# An antibody Fv against a Nif11-like leader peptide from Polyangium

The starting design is an antibody Fv of 237 residues, set against a mostly helical surface of its target, a Nif11-like leader peptide family natural product from Polyangium. Every structure and binding outcome here comes from computation, not measurement.

Target sequence: MSKKSVEELIGRALTDVEFRKKLLAAPEATLTAEGYEAGPEVIEAIKSANPDEVNAMAQGLESQMAQRKAAS

Starting design: VH: EVQLLESGGGVVQPGGSLRLSCAASGFTPILDTDNWVRQAPGRGLEWVSAINGDDGSIYYADSVKGRFTISRDNSKNTLYLQMNSLRAEDTAVYYCAKVLVFTVDGEKFQLLDYWGQGTLVTVSS VL: DIVMTQSPLSLPVTPGEPASISCRSSQSLLDSDGDNDLDWYLQKPGQSPQLLIYLASNRYSGVPDRFSGSGSGTDFTLKISRVEAEDVGVYYCMQTFQNTPTFGQGTRLEIK

Predicted complex (target, then binder):
């Protein structure tokens, strides 16, 4: 999985609540269904993720995105 | 909450070796870049080494190349720095840091920038 | 390696007044994506560094809006619109344009 594709996967997990829920609950199945080719290191990282920390990151991203929109 | 804790620092003679560890707890995507950064007493920051999370590419500052080896064990969520042929100028507090960059709609964001408390390495005779 | 030069190296300020810190790189930090690969860090006394600004002008999460970054290419500026006592520490710029990042020397901000 290339660096760019990984960065986009993370961005989607942080902005799409339904995708995030599926991804954290069933990583391999979700990645396959959505057409991602993820190596074992990516899969293990998702499996070990703390959902509360992922949600906190998502809230931080929403704030930054709102901040950038206000500045434009 | 991600927490980073360095260990393995101490006093060593020139030419000696030390192995530093950085244990991470909490959510840590393996896609983040793991860094070692050092700070000699009373001095500024100096980047030492990194492993890119996505492709595993490894980089070193010229000052440590050939003497230091960075590695990580994702199953233990631990980053390492093997330091060989130590010199007095390697005396510093060594920090580990985790950085995550990602994109949304083609724009880059950096939401993770976590640093440990540091571990002191003193190289003296 | 890209050399990062900060000025001033020591910056005494009165609380409530603005502060400005300059960072110059020995080569352009503008990457192929159109981003300036320059970050600003603050190290408060006795603490680990913390990120303030990434990609020249983006505030990191939780950073007060009195901090702003600007500049492009080789010349960058960090501004604090009104300095507070909690802003005391050493400010570093760091280039991430190369795979081997380098820091500036640091600017020590002090209350006078």
């Amino acid at each position: 999985m290339s660096k760019k594709s990984v960065e986009e996967l993370i961005g989607r997990a942080l902005t799409d609540v339904e995708f995030r829920k599926k991804l954290l609950a069933a990583p391999e199945a979700t990645l396959t269904a959505e057409g991602y080719e993820a190596g074992p290191e990516v899969i293990e990282a998702i499996k070990s993720a703390n959902p509360d920390e992922v949600n906190a990151m998502a809230q931080g991203l929403e704030s930054q995105m709102a901040q950038r929109k206000a500045a434009s | 909450e991600v927490q980073l804790l360095e260990s393995g620092g101490g006093v060593v003679q020139p030419g000696g070796s030390l192995r530093l560890s950085c244990a991470a707890s909490g959510f840590t995507p393996i896609l983040d870049t793991d860094n070692w950064v050092r700070q000699a007493p009373g001095r500024g920051l100096e980047w030492v080494s990194a492993i890119n999370g996505d492709d595993g590419s490894i980089y070193y500052a010229d000052s440590v190349k050939g003497r230091f080896t960075i590695s990580r064990d994702n199953s233990k969520n631990t980053l390492y720095l093997q330091m060989n042929s130590l010199r007095a100028e390697d005396t510093a507090v060594y920090y580990c840091a985790k950085v995550l960059v990602f994109t949304v709609d083609g724009e880059k964001f950096q939401l993770l920038d976590y640093w440990g408390q540091g571990t002191l390495v003193t190289v003296s005779s | 390696d890209i050399v990062m030069t900060q000025s001033p190296l020591s910056l005494p300020v009165t609380p409530g007044e603005p502060a400005s810190i300059s960072c110059r790189s020995s080569q352009s930090l503008l990457d192929s994506d159109g981003d300036n690969d320059l970050d600003w860090y603050l190290q408060k006394p006795g603490q680990s560094p913390q990120l303030l600004i990434y990609l020249a002008s983006n505030r990191y999460s939780g950073v007060p809006d009195r901090f702003s970054g600007s500049g492009s290419g080789t010349d960058f500026t960090l501004k604090i619109s009104r300095v507070e006592a909690e802003d005391v520490g050493v400010y570093y710029c760091m280039q991430t344009f190369q795979n081997t990042p380098t820091f500036g020397q640091g600017t020590r901000l002090e209350i006078k």

Binder residues carry H: or L: for the heavy or light chain, and target residues have no prefix. Numbering runs sequentially along each chain.

CDR-H3 supplies the center of the interface. H:Phe102 lies against Glu7, Ile10, Leu14 and Leu61, while H:Phe109 meets Leu61, Gln64, Met65 and Arg68. CDR-H1 covers nonpolar residues including Val6, Val42 and Met57, and CDR-H2 reaches Lys3. Arg68 forms a salt bridge with H:Glu107 and hydrogen bonds with the light chain.

## CDR-H3 and the neighboring light chain

The first candidate is H:Leu112Phe + L:Tyr54Asp. The CDR-H3 leucine rests on Met57, and the framework tyrosine hydrogen bonds to Gln64 and Arg68. This variant is predicted to bind about as well as the start, which remains the running best. The phenylalanine still meets Met57, while the aspartate only grazes Arg68. The tyrosine's hydrogen bonds may be dispensable, unless the phenylalanine offsets their loss.

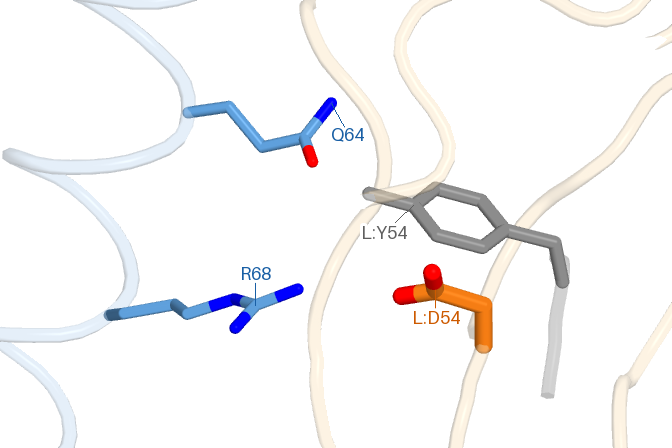
L:Tyr54Asp beside Gln64 and Arg68, with the old side chain gray, the new one orange and target residues blue. In every panel, a dashed line is a polar contact in that particular model; only those that persist from model to model count as bonds in the text.

H:Gln110Leu replaces a CDR-H3 glutamine in marginal contact with Gln64. Applied to this binder, it is predicted to be roughly neutral, and it is not kept. The leucine's backbone hydrogen bonds to Gln64, an interaction that probably asks little of the side chain.

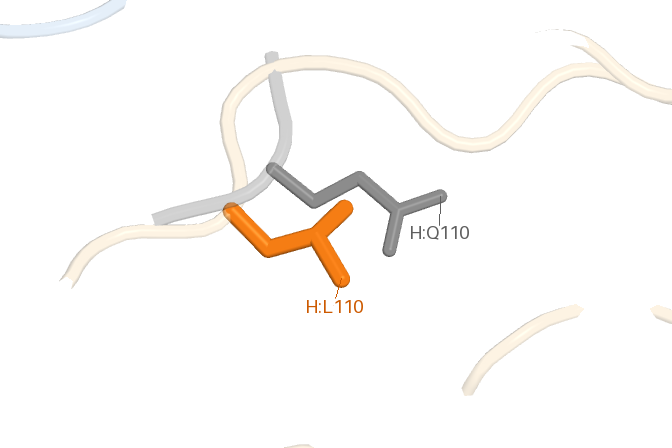
H:Gln110Leu, with no target residue close enough to be drawn.

Next comes H:Thr103Ile, at a CDR-H3 position joined to Glu7 by a hydrogen bond between backbones. Predicted binding is greatly enhanced, and this candidate becomes the running best. Isoleucine keeps the bond and also nestles against Lys4, Glu7 and Glu8. Charged residues have nonpolar carbon stems, and covering these with a branched hydrocarbon likely accounts for the gain.

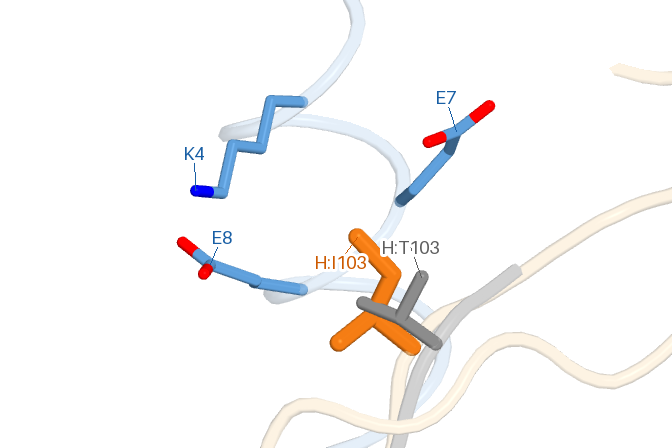
H:Thr103Ile with target Lys4, Glu7 and Glu8.

L:Tyr54Arg returns to the framework tyrosine that bonds to Gln64 and Arg68. Computed binding is much weakened relative to the running best, so tyrosine stays. Arginine finds no lasting contact with the target. Since the earlier aspartate candidate loses the same bonds without evident cost, the likelier problem is a long, positive side chain near Arg68.

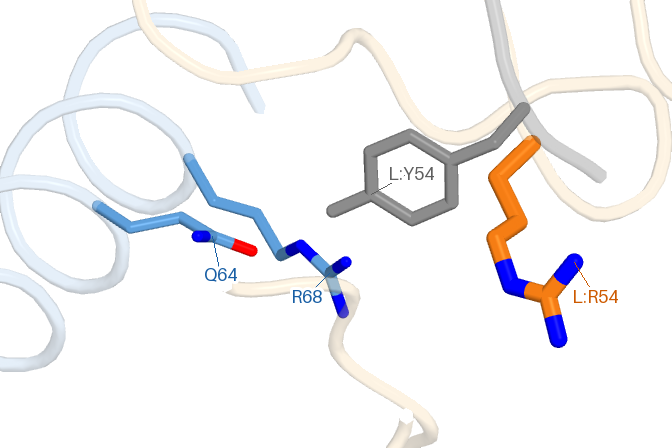
L:Tyr54Arg with target Gln64 and Arg68.

## The surface under CDR-H1 and CDR-H2

H:Thr28Ile alters a CDR-H1 residue whose backbone hydrogen bonds to Glu53 in the running best. The variant is predicted to bind worse and is set aside. Isoleucine only brushes Glu53, and the bond is gone. Threonine may help hold the backbone in position beside this acidic residue.

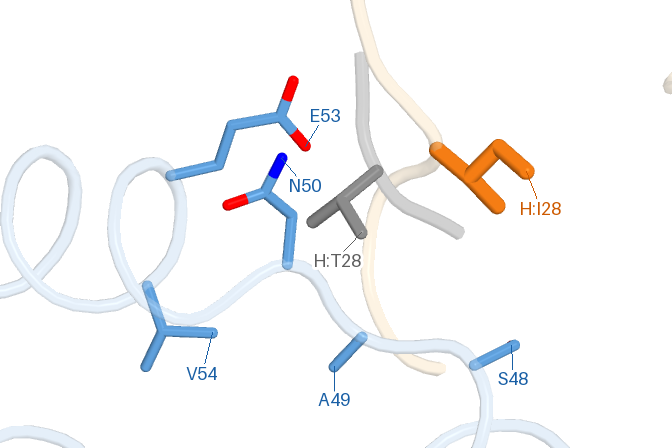
H:Thr28Ile near target Ala49, Asn50 and Glu53.

H:Leu31Met changes a CDR-H1 leucine seated among Val6, Ile10, Val42 and Ala45. It is predicted to be detrimental to binding, and leucine is retained. Methionine loses Ala45 while keeping the others. Both side chains are nonpolar, so the branched, less flexible leucine probably matches the shape of this patch better.

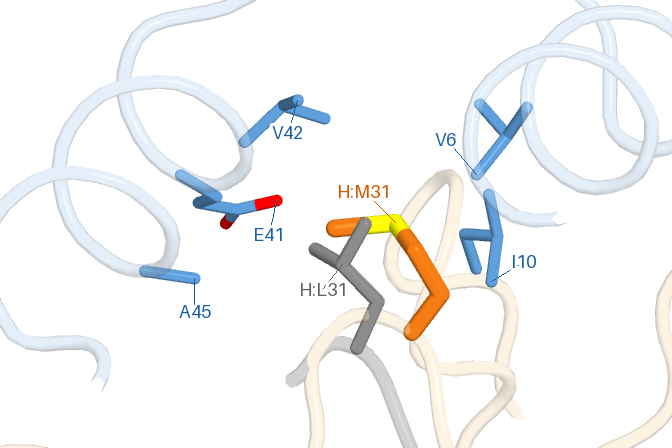
H:Leu31Met among target Val6, Ile10, Val42 and Ala45.

Consider now H:Phe27Trp + H:Leu111Val. In the running best, the CDR-H1 phenylalanine scarcely reaches Glu53, and the CDR-H3 leucine covers Met57 and Gly60. Modelled binding is diminished, and the pair is dropped. Tryptophan spreads over Ala49, Asn50, Glu53, Val54 and Met57, with a backbone bond to Glu53, while valine meets Met57 and Leu61. However, H:Thr28 loses its bond to Glu53, H:Leu31 leaves Ala45 and H:Asp54 leaves Val6. These losses may outweigh the added contact, though neither change can be singled out.

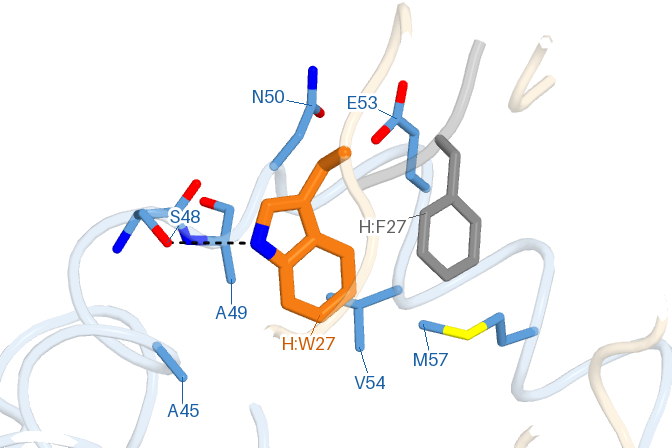
H:Phe27Trp near target Ala49, Asn50, Glu53, Val54 and Met57.

H:Pro29Phe + H:Asp54Tyr replaces a CDR-H1 proline that skims Ala45 and Ser48 and a CDR-H2 aspartate lying against Val6. Predicted binding improves relative to the running best, and both changes are carried forward. Phenylalanine contacts Met57 and bonds to Glu53 through its backbone, tyrosine covers Lys3 and Val6, and H:Ile30 gains Glu44 and Ala45. Each ring plausibly buries nonpolar surface, and removing proline frees a backbone amide, but this comparison cannot divide the credit.

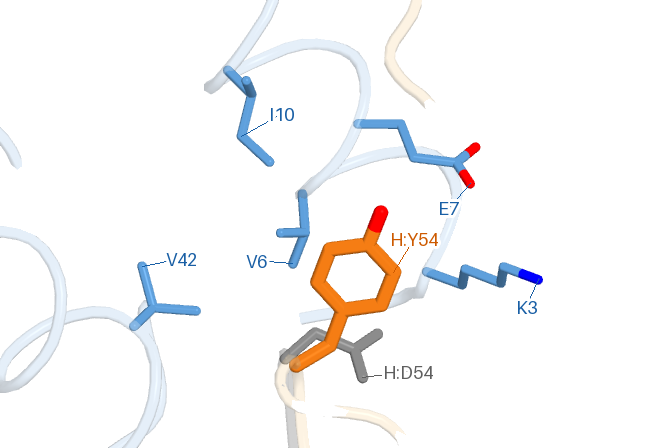
H:Asp54Tyr near target Lys3, Val6, Glu7, Ile10 and Val42.

## The heavy-chain loops around the N-terminal helix and Met57

H:Ile103Thr + H:Lys108Arg changes the isoleucine lying along Lys4, Glu7 and Glu8 and a CDR-H3 lysine whose backbone bonds to Arg68. This variant is expected to bind worse and is not adopted. Both backbone bonds survive. Threonine trades the side-chain packing for a hydrogen bond to the Glu8 backbone, while arginine forms a salt bridge with Glu7 but approaches the positive Lys3. Given the earlier result for isoleucine alone, lost packing is the likely cost.

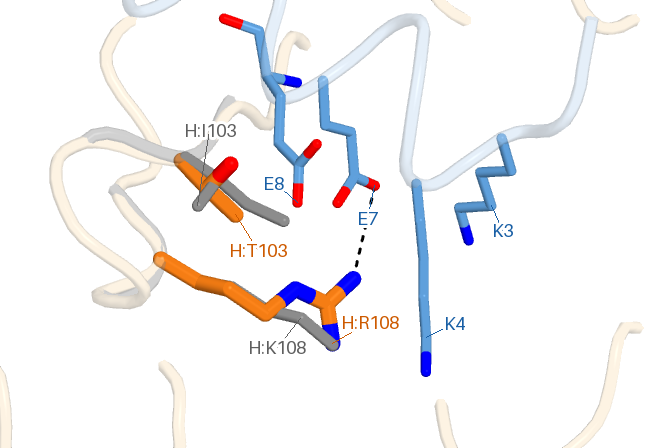
H:Ile103Thr + H:Lys108Arg with target Lys3, Lys4, Glu7 and Glu8.

H:Leu100Arg replaces a CDR-H3 leucine in faint contact with Ile10 and Met57. It is predicted to be strongly detrimental and is discarded. Arginine lies against Met57, H:Phe29 gains Ile46 and Ala49 but loses its bond to Glu53, and H:Phe102 leaves Glu7 and Gly11. A charge in these nonpolar surroundings probably unsettles both loops, so even a lightly contacting position can matter.

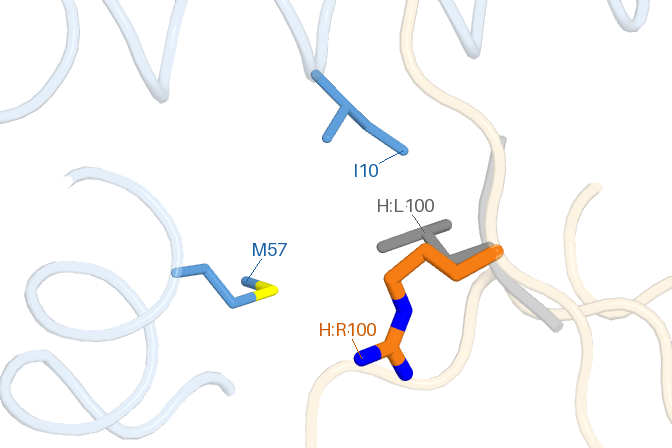
H:Leu100Arg with target Ile10 and Met57.

In H:Phe29Tyr + H:Lys108Glu, the old residues make backbone bonds to Glu53 and Arg68 respectively, and the phenylalanine also touches Met57. Predicted binding is diminished, leaving the running best in place. Tyrosine keeps Met57 but loses the Glu53 bond, and glutamate keeps the Arg68 bond but sits near the negative Glu7. The lost bond, the repulsion or both could be responsible.

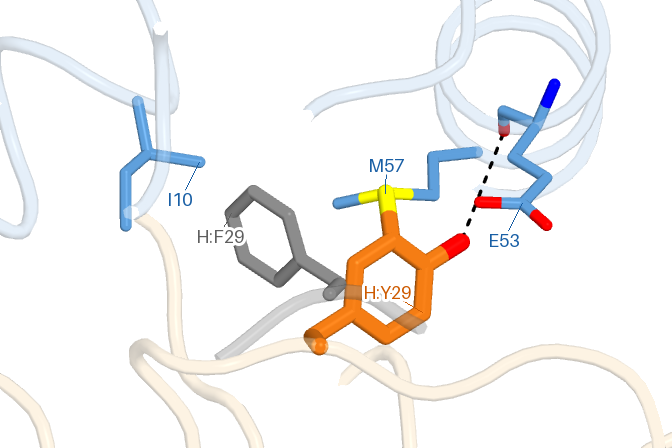
H:Phe29Tyr with target Ile10, Glu53 and Met57.

H:Tyr54Phe removes the hydroxyl from the CDR-H2 ring covering Lys3 and Val6. Computed binding is essentially unchanged relative to the running best, which keeps its tyrosine. Phenylalanine covers the same residues, suggesting that the ring supplies the contact and the hydroxyl adds little.

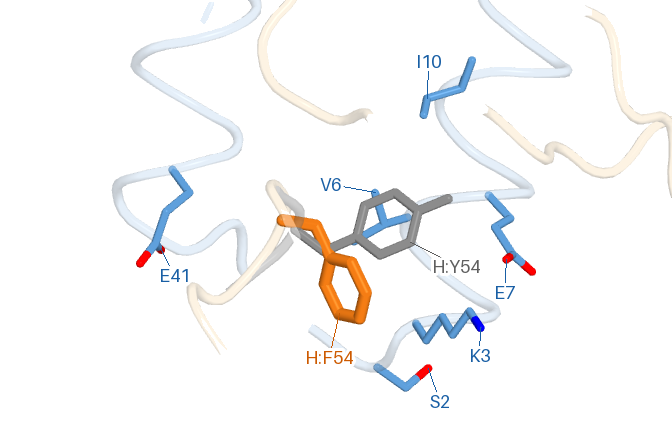
H:Tyr54Phe near target Lys3, Val6, Glu7 and Ile10.

## CDR-H3 between the target helices, with CDR-H2 alongside

H:Ile103Tyr puts a ring in place of the isoleucine against Lys4, Glu7 and Glu8. The variant is predicted to bind worse, so isoleucine remains. Tyrosine touches the same residues and keeps the backbone bond, while elsewhere some contacts form and H:Ile30 loses Glu44. The contacts do not clearly explain the decline.

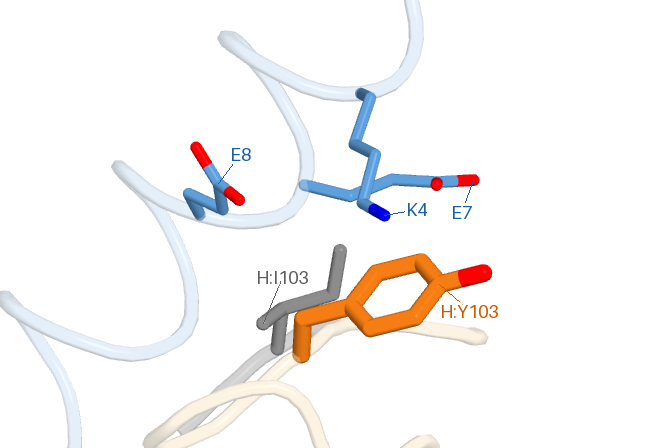
H:Ile103Tyr with target Lys4, Glu7 and Glu8.

H:Phe102Ile shrinks the central side chain that spans Glu7, Ile10, Gly11, Leu14 and Leu61. Applied to this binder, it is predicted to be beneficial and gives a new running best. Isoleucine touches only Ile10, Gly11 and Leu61, but H:Val104 now reaches Leu61, as does H:Leu111, which leaves Met57 and Gly60. The backbone of H:Gln110 also bonds to Gln64. The smaller residue may let the whole loop settle more closely around Leu61.

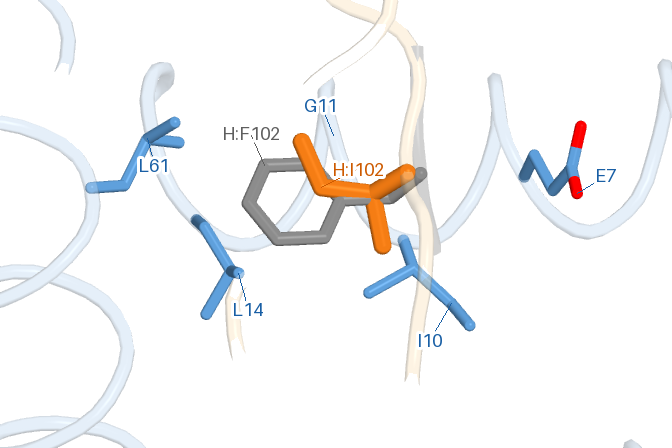
H:Phe102Ile among target Glu7, Ile10, Gly11, Leu14 and Leu61.

Here H:Val104Ser is examined, at a valine touching Gly11, Thr15, Leu61 and Met65. Predicted binding is largely unaffected, and the change is not kept. Serine makes only glancing contact with Thr15, Leu61 and Met65. Why the lost packing costs so little is not apparent from the contacts.

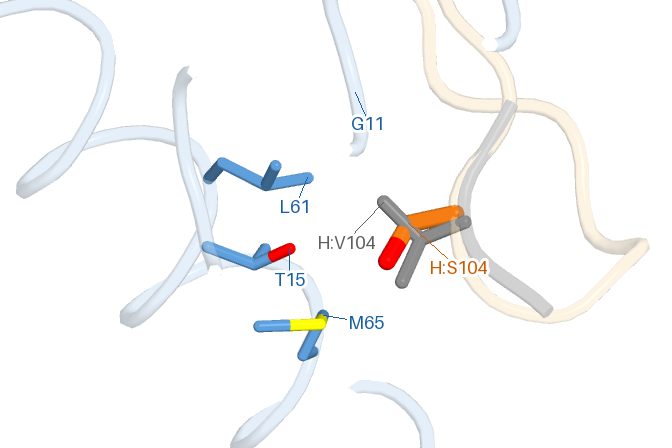
H:Val104Ser with target Gly11, Thr15, Leu61 and Met65.

H:Ile103Lys introduces a positive charge where isoleucine meets Lys4, Glu7 and Glu8. Modelled binding is weakened relative to the running best, and isoleucine stays. Lysine retains the backbone bond and lies along both glutamates, but it forms no salt bridge and loses Lys4. Taken with threonine and tyrosine, this suggests that the site prefers a compact hydrocarbon despite its charged surroundings.

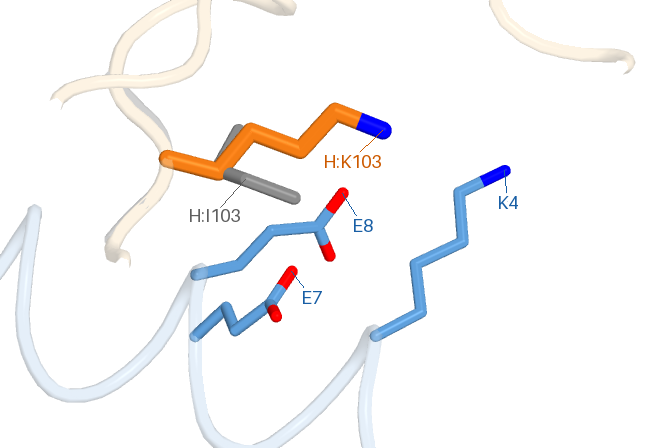
H:Ile103Lys with target Lys4, Glu7 and Glu8.

H:Lys108Gly + H:Phe109Glu changes the lysine whose backbone bonds to Arg68 and the ring set against Leu61, Gln64, Met65 and Arg68. This variant is predicted to bind far worse and is rejected. Neither new residue holds a stable contact, and the CDR-H1 bonds to Glu53 rearrange. Exchanging the ring for a charge probably removes a nonpolar anchor, and glycine may loosen the loop, but the effects cannot be separated.

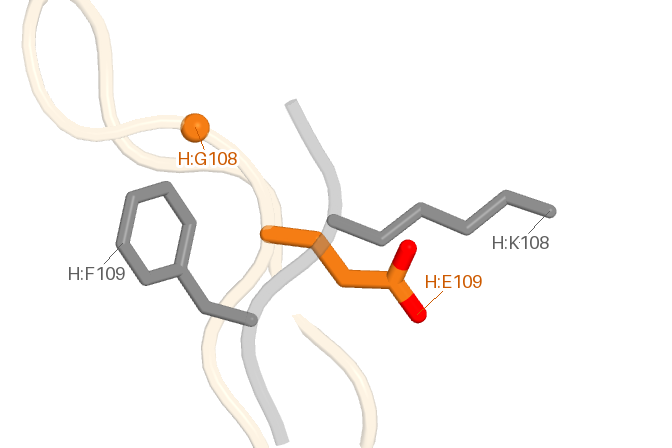
H:Lys108Gly + H:Phe109Glu, with the old binder laid onto the new pose and no target residue close enough to be drawn.

H:Tyr54Asp + H:Ile102Phe restores the starting residues where tyrosine covers Lys3 and Val6 and isoleucine meets Ile10, Gly11 and Leu61. The pair is predicted to be strongly detrimental and is not kept. Aspartate touches only Val6. Phenylalanine regains Glu7 and Leu14, but H:Val104 and H:Leu111 lose Leu61. The decline is larger than the earlier gain from H:Phe102Ile alone, which suggests that the CDR-H2 ring contributes too.

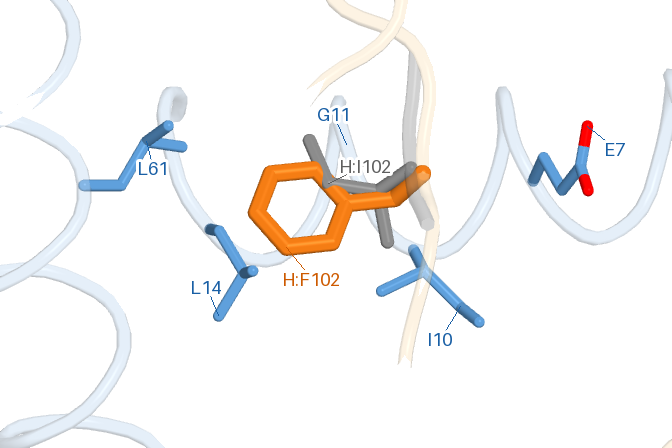
H:Ile102Phe among target Glu7, Ile10, Gly11, Leu14 and Leu61.

## The interface as a whole

The best design overall carries H:Pro29Phe + H:Asp54Tyr + H:Phe102Ile + H:Thr103Ile. It is predicted to bind far better than the start, and its interface is modelled with confidence.

Final design: VH: EVQLLESGGGVVQPGGSLRLSCAASGFTFILDTDNWVRQAPGRGLEWVSAINGYDGSIYYADSVKGRFTISRDNSKNTLYLQMNSLRAEDTAVYYCAKVLVIIVDGEKFQLLDYWGQGTLVTVSS VL: DIVMTQSPLSLPVTPGEPASISCRSSQSLLDSDGDNDLDWYLQKPGQSPQLLIYLASNRYSGVPDRFSGSGSGTDFTLKISRVEAEDVGVYYCMQTFQNTPTFGQGTRLEIK

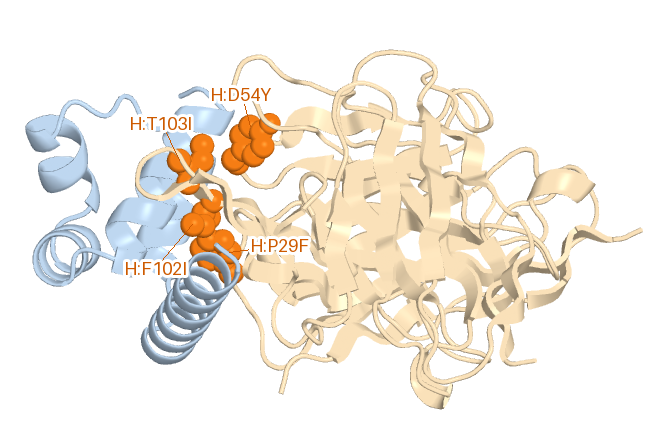
The whole final complex, with the target pale blue, the binder pale orange and side chains that differ from the start as orange spheres.

The predictions favor nonpolar side chains of fitting size against this target's helices. The clearest cases are in CDR-H3: isoleucine at H:103, along Lys4, Glu7 and Glu8, and isoleucine at H:102, against Ile10, Gly11 and Leu61. Leucine is preferred to methionine at H:31, and threonine to isoleucine at H:28. At H:54, tyrosine and phenylalanine serve about equally over Lys3 and Val6. Phenylalanines at H:29, against Met57, and at H:109, against Leu61 and Met65, also appear favorable, although that evidence comes only from paired changes. Around this core, hydrogen bonds reach Glu7, Glu53, Gln64 and Arg68, and salt bridges link H:Glu107 to Arg68 and L:Asp33 to Lys4.

The predictions tolerate serine at H:104 and leucine at H:110. They disfavor arginine at H:100 or L:54, an aromatic ring in place of isoleucine at H:102 or H:103, a polar or charged residue at H:103, and glycine with glutamate at H:108 and H:109. More contact at a single position is no guarantee of stronger predicted binding, and a side chain is best judged together with what its neighbors gain or lose.